The target is an Fe2+ transport protein, or possibly one domain of it: MVVPLLSLLPGERGIVVDLRGGPNFRSRLYAMGLAPGAVVRVLENYPRGPLIVEVGGTRIALGKGMAARVFVRKL

The starting binder is a nanobody (VHH): QWQLVESGGGLVQAGGSLRLSCTASGFTISDLILGWYRQTAGNEREWVALIAGGDFTIYADSVKGRFTISRDNAKNTVYLQMNSLKPEDTAVYYCTATDTGRGGRRGKRYWGQGTPVTVSS

The site includes the target's N-terminal stretch from M1 to E12, a strand and loop spanning N45 to R48, and a helix carrying K64, G65 and A68. The nanobody meets it with both its CDR loops and its framework. Numbering runs sequentially along each chain and follows no antibody scheme. Every mutation is in the binder, and each variant is built on and compared with the current lead, the best design so far. All structures and effects here are computed predictions, plausible but untested by experiment.

What happens to binding in the D31F variant? D31, in CDR1, forms a salt bridge with target R48.

Result: It is predicted to go down. F31 rests against target R48, but an uncharged ring probably cannot replace the charge pairing present in this lead.

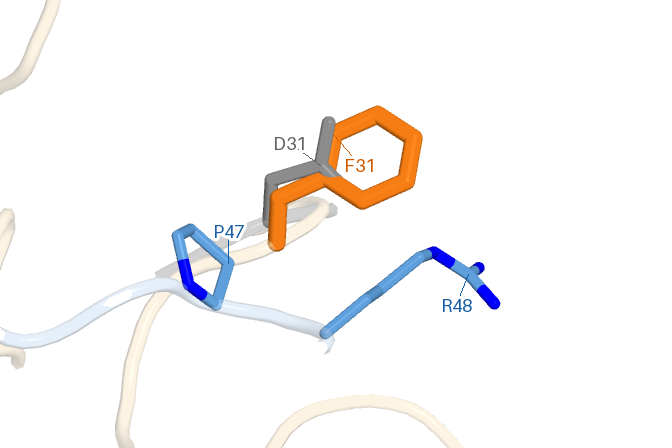
D31F near target P47 and R48, with the old side chain gray, the new one orange and target residues blue. Dashes in these pictures mark polar contacts in a single prediction; the text counts only contacts that most of the models share.

Should I prioritize T98D with R102Y when choosing which binders to make? In CDR3, T98 touches target L9, and R102 lies against target Y46 and P47.

Result: No, deprioritize it; predicted binding falls. Both new residues keep the same partners. A carboxylate beside the hydrophobic target L9 may be costly, though this pair cannot show which mutation is responsible.

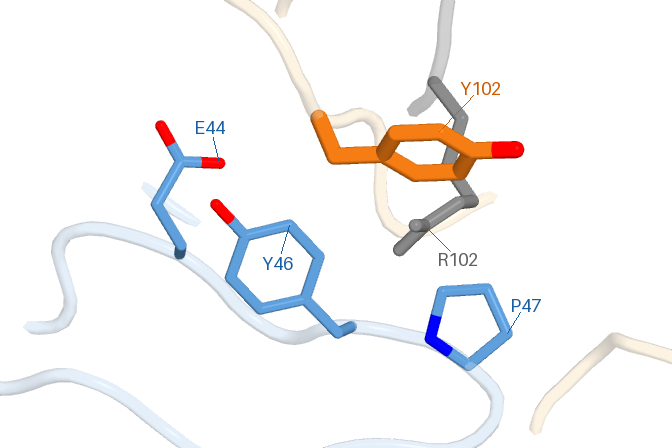
R102Y near target E44, Y46 and P47.

In the computational model, does G107P tighten or loosen the complex? G107, in CDR3, only grazes target L9.

Result: Neither; modelled binding is about the same, and the starting design remains the current lead. P107 fits against target L9 and P10, but the added contact brings no clear benefit here.

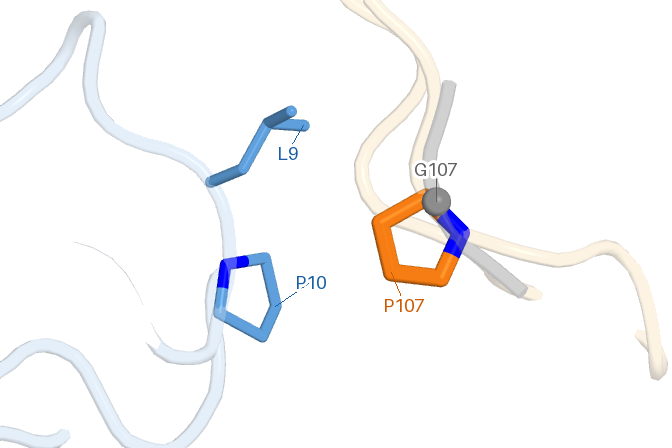
G107P beside target L9 and P10.

What happens to binding with R102M and R109N together? R102 touches target Y46 and P47. R109, also in CDR3, hydrogen-bonds to the target's S7 backbone, lies against its L9 and forms a salt bridge with its E12, close to its like-charged K74.

Result: It is predicted to drop sharply. M102 keeps the old contacts, whereas N109 retains only target L9. Binder L50, F56 and I58 also lose some packing, while I33 and W111 gain some. Losing R109's polar bonds is the likeliest cause, though the pair does not isolate it.

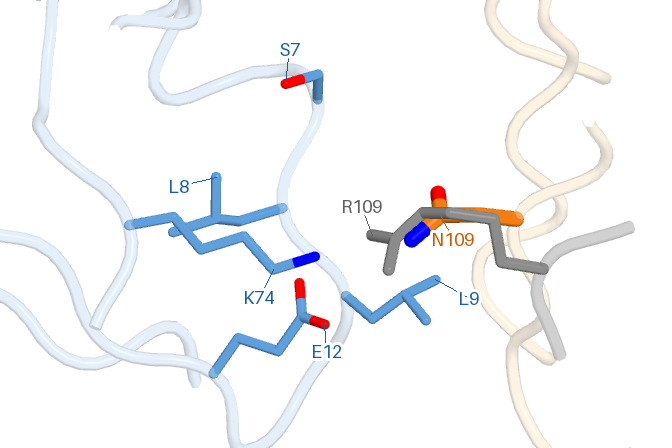
R109N among target S7, L8, L9, E12 and K74.

Should I prioritize L50K with G54A? In CDR2, L50 sits against target S7, while G54 has no consistent target contact.

Result: No; predicted binding falls steeply, and the model cannot place the binder reliably. Burying a lysine charge or restricting the backbone at a glycine could each be responsible.

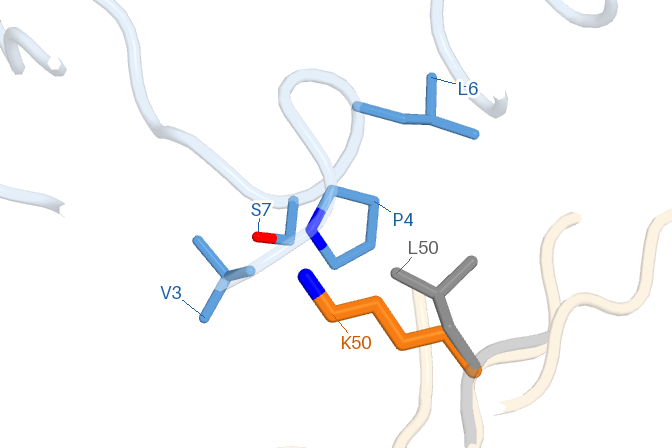
L50K overlaid on the current lead's pose, with target V3, P4, L6 and S7.

In the model, does I58V with Y59D tighten or loosen the complex? In CDR2, I58 contacts target P4 and A68, and Y59 brushes target R20.

Result: Neither; modelled binding hardly moves, so both mutations are set aside. The shorter V58 keeps only target A68, D59 has no stable partner, and binder L50 shifts from target S7 to L6. This edge seems to tolerate some trimming.

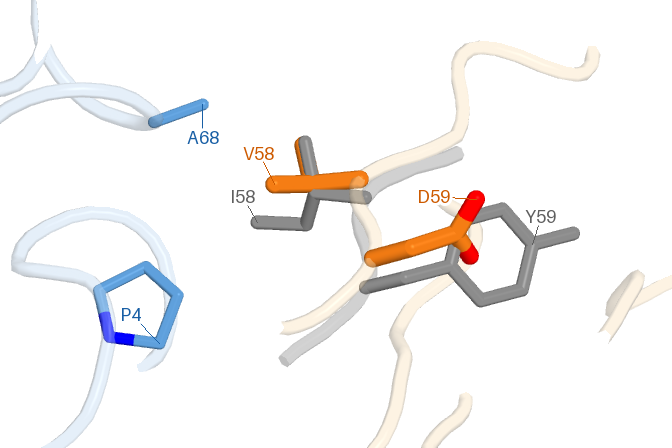
I58V and Y59D with target P4 and A68.

What happens to binding in the T98N variant? The original CDR3 threonine rests against target L9.

Result: It is predicted to go up, and this variant becomes the current lead. N98 keeps target L9 and adds a hydrogen bond to the target's S7 backbone. Its neutral amide probably reaches a group that threonine cannot, without the charge that aspartate brings.

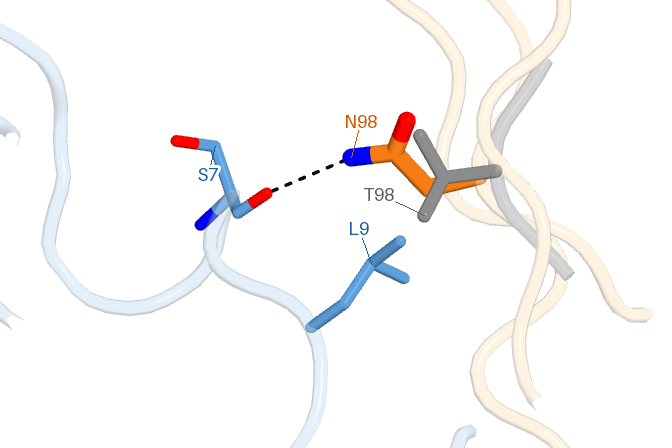
T98N beside target S7 and L9.

Should I prioritize T100F? T100, in CDR3, touches target N45 and hydrogen-bonds to its backbone.

Result: No, deprioritize it; binding is expected to fall. F100 spreads across target L9, P10 and N45 but loses the hydrogen bond. Broader packing apparently does not make up for that polar link.

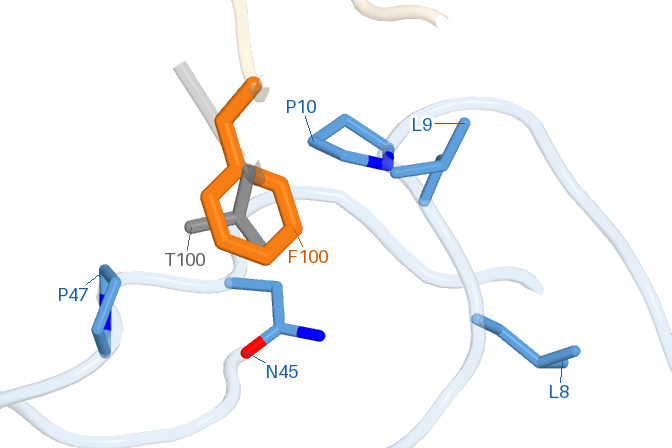
T100F among target L8, L9, P10, N45 and P47.

In the model, does T100N tighten or loosen the complex? It replaces the same threonine, bonded to the target's N45 backbone.

Result: Neither; modelled binding is similar, and T100 stays. N100 preserves the hydrogen bond and touches target P10 and N45. Taken with the phenylalanine variant, this suggests that the bond matters more than side-chain size.

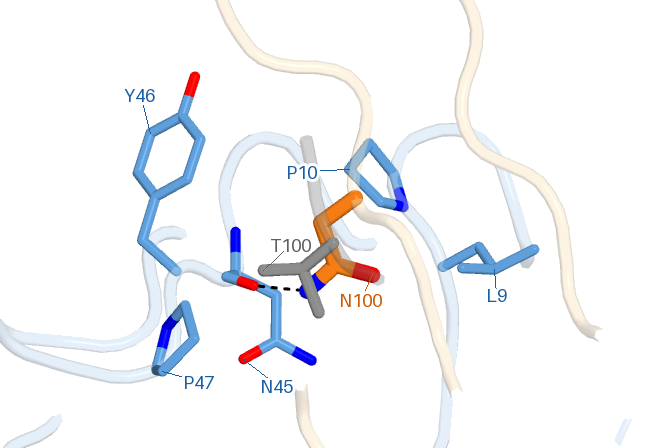
T100N among target L9, P10, N45, Y46 and P47.

What happens to binding with R109N alone? R109 still engages the target's S7 backbone, L9 and E12.

Result: It is predicted to go down sharply, and no dependable bound arrangement emerges. Asparagine is short and uncharged, so it probably cannot span these partners as arginine does. The mutation is damaging in the model even without R102M.

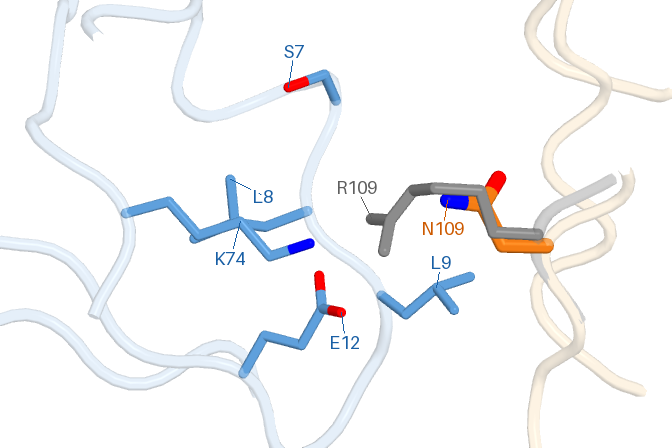
R109N with target S7, L8, L9, E12 and K74.

Should I prioritize I58L with R109L? I58 now contacts target P4, A68 and F71, while R109 links target S7, L9 and E12.

Result: No; predicted binding falls far, leaving the binder's placement uncertain. Leucine's side chain can supply neither the hydrogen bond nor the salt bridge of R109. That could explain the loss, though I58L may contribute.

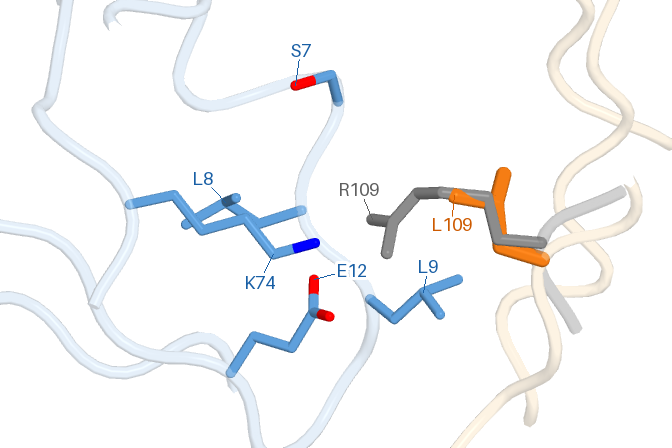
R109L with target S7, L8, L9, E12 and K74.

In the model, does R102Y alone tighten or loosen the complex? In the current lead, R102 just skims target P47.

Result: Neither; modelled binding holds level, and R102 stays. Y102 lies against target Y46 and P47 without evident gain. This points toward T98D as the problem in the earlier pair, although the lead has changed since then.

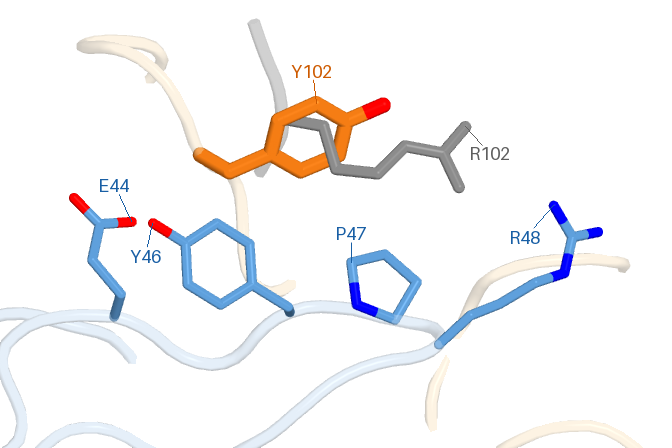
R102Y near target E44, Y46, P47 and R48.

What happens to binding with G107P now that the current lead carries T98N? G107 still makes only glancing contact with target L9.

Result: It is predicted to go up, and G107P joins T98N in the current lead. P107 again meets target L9 and P10. Binder I33 gains target P47 and binder T100 gains target P10, while D31 loses its salt bridge to target R48. Proline may stiffen a loop that N98 now anchors, but its own contacts do not explain why it helps only this time.

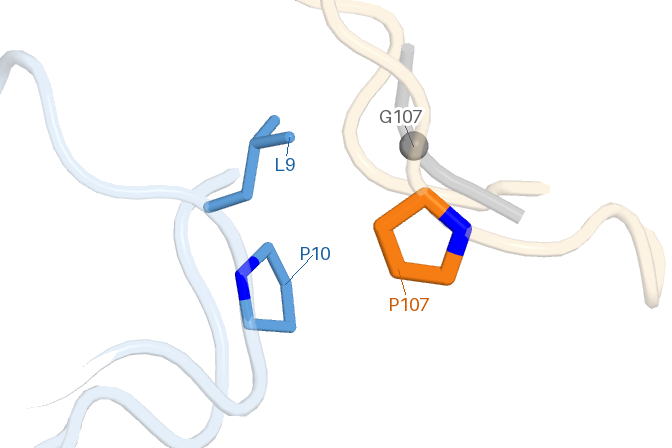
G107P next to target L9 and P10.

Should I prioritize A52D with F56I? In CDR2, A52 lightly touches target P47, and F56 covers target L6, K64, G65 and A68.

Result: Yes, prioritize it; predicted binding rises, and the current lead takes both mutations. D52 forms a salt bridge with target K64, which is also the only partner I56 keeps. The backbone hydrogen bond to target P47 moves from binder G53 to G54, and D31 replaces I33 against that proline. Binder L50 also gains target P4. The new charge pair plausibly outweighs the lost aromatic packing, but neither mutation is tested alone.

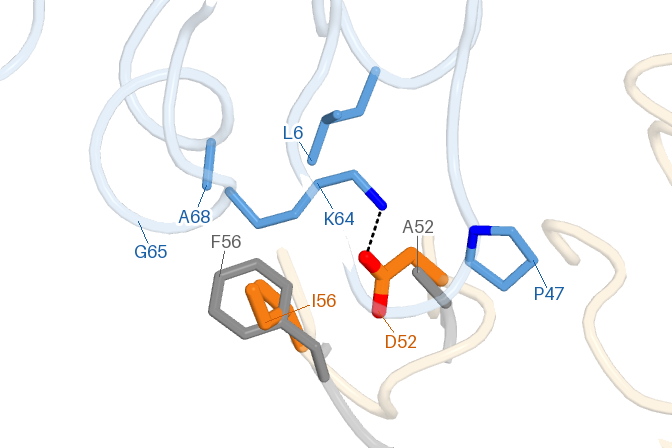
F56I and A52D among target L6, P47, K64, G65 and A68.

In the model, does D31L with G54S tighten or loosen the complex? D31 now rests on target P47, and G54 shares a backbone-to-backbone hydrogen bond with it.

Result: Neither; modelled binding is about equal, and the pair is not kept. L31 contacts target P47 and R48, while S54 loses the bond and only grazes them. The effects may cancel, and D31 no longer has a salt bridge to lose.

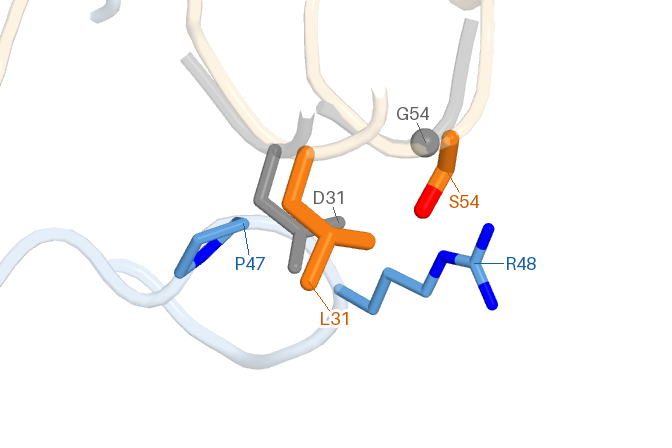
D31L and G54S beside target P47 and R48.

What happens to binding with L50V and Y59R? L50 now nestles among target P4, L6 and S7, while Y59 scarcely reaches target R20.

Result: It is predicted to fall steeply. V50 hardly reaches target P4 and S7, and R59 finds no lasting partner. The binder's D52, G54 and I58 lose their links to target K64, P47 and F71 respectively, although its W47 gains target V3. Valine may underfill this patch and unsettle CDR2, and R59 may also be repelled by target R20.

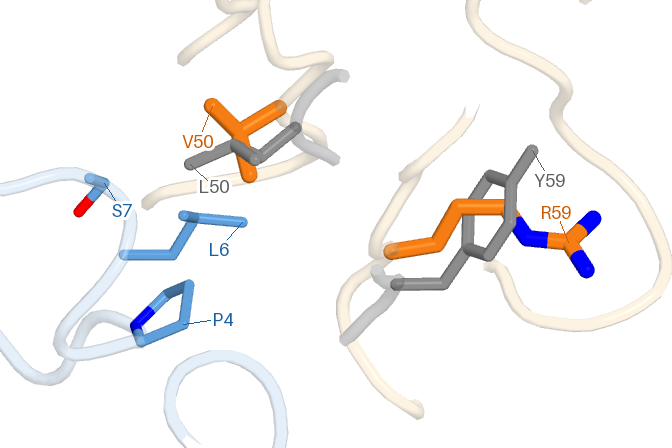
L50V and Y59R with target P4, L6 and S7.

Should I prioritize R102G? In the current lead, R102 lies along target Y46 and P47.

Result: No particular reason; predicted binding is essentially unchanged, so the current lead stands. G102 gives up those contacts. Binder Y59 gains a backbone hydrogen bond to target R20, while G54 loses its bond to target P47. The arginine side chain appears dispensable.

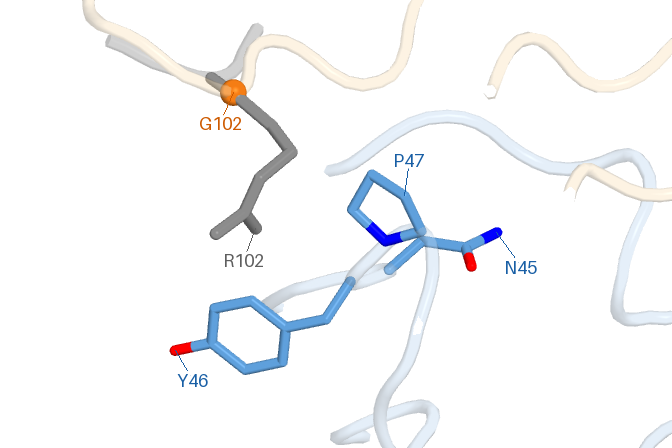
R102G near target N45, Y46 and P47.

In the model, does R102H tighten or loosen the complex? It replaces the same arginine against target Y46 and P47.

Result: Neither; modelled binding stays level, and R102 remains. H102 keeps both partners, touches target N45 and hydrogen-bonds to its backbone, while binder G54 loses its bond to target P47. The two bonds may offset each other, or both may matter little.

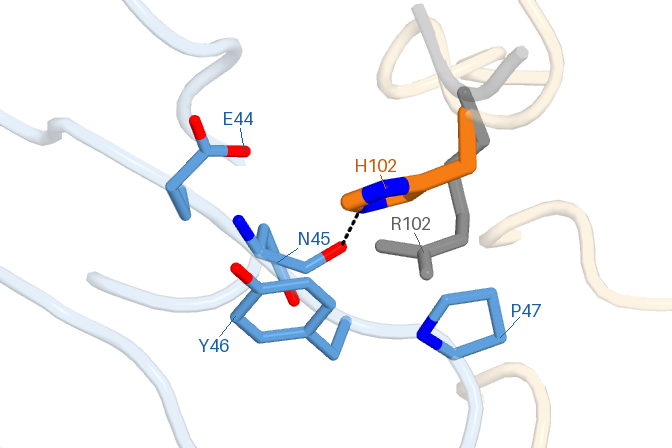
R102H near target E44, N45, Y46 and P47.

What happens to binding with D99T and R102N? In CDR3, D99 brushes target L9, and R102 contacts target Y46 and P47.

Result: It is predicted to stay put, and neither mutation is kept. T99 still just brushes target L9, and N102 has no regular partner. Binder D52, G54 and T100 lose their links to target K64, P47 and P10 respectively. The contacts do not explain why this is tolerated, and they caution against treating the D52 salt bridge as essential.

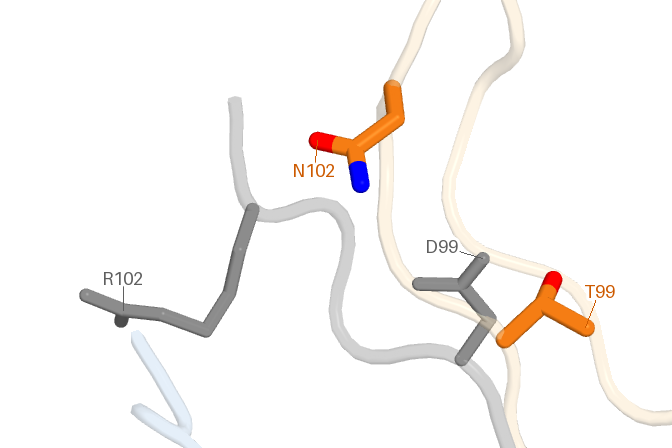
R102N and D99T, with the old binder overlaid on the new pose and no target residue near enough to draw.

The best design carries A52D, F56I, T98N and G107P, and is predicted to bind far better than the start, with a confidently modelled interface: QWQLVESGGGLVQAGGSLRLSCTASGFTISDLILGWYRQTAGNEREWVALIDGGDITIYADSVKGRFTISRDNAKNTVYLQMNSLKPEDTAVYYCTANDTGRGGRRPKRYWGQGTPVTVSS

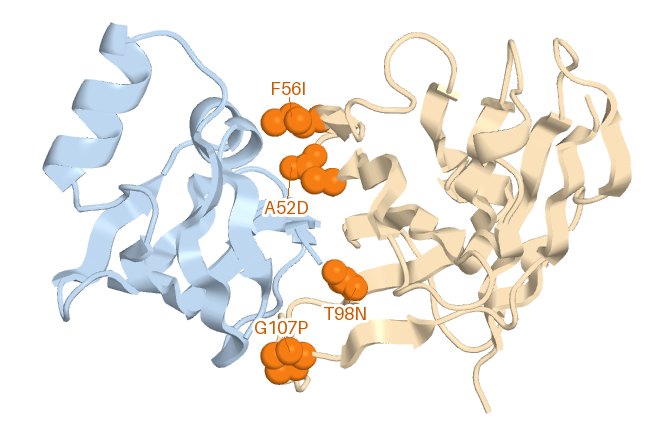
The whole final complex, with the target pale blue, the binder pale orange and the mutated side chains as orange spheres.

Against this target, the predictions favor a CDR3 that grips the target's stretch from S7 to E12. Keep arginine at binder position 109 for its reach and charge, and use a neutral amide at 98 to bond with the target's S7 backbone. With N98 present, proline suits 107, against target L9 and P10. Position 100 wants a small polar side chain that bonds to the target's N45 backbone.

In CDR2, the predictions favor leucine at 50 against target P4, L6 and S7, a branched hydrophobic residue at 58, and D52 together with I56 beside target K64. Framework Y37, W47 and D61 meet target M1, P4/F71 and R20 respectively, though no variant tests them.

Avoid shorter, uncharged replacements for R109 and a bulky aromatic at 100, and keep D31 where it pairs with target R48. Paired mutations also warn, less directly, against aspartate at 98 and lysine or valine at 50. Position 102 accepts very different side chains, and extra contact there brings no predicted gain.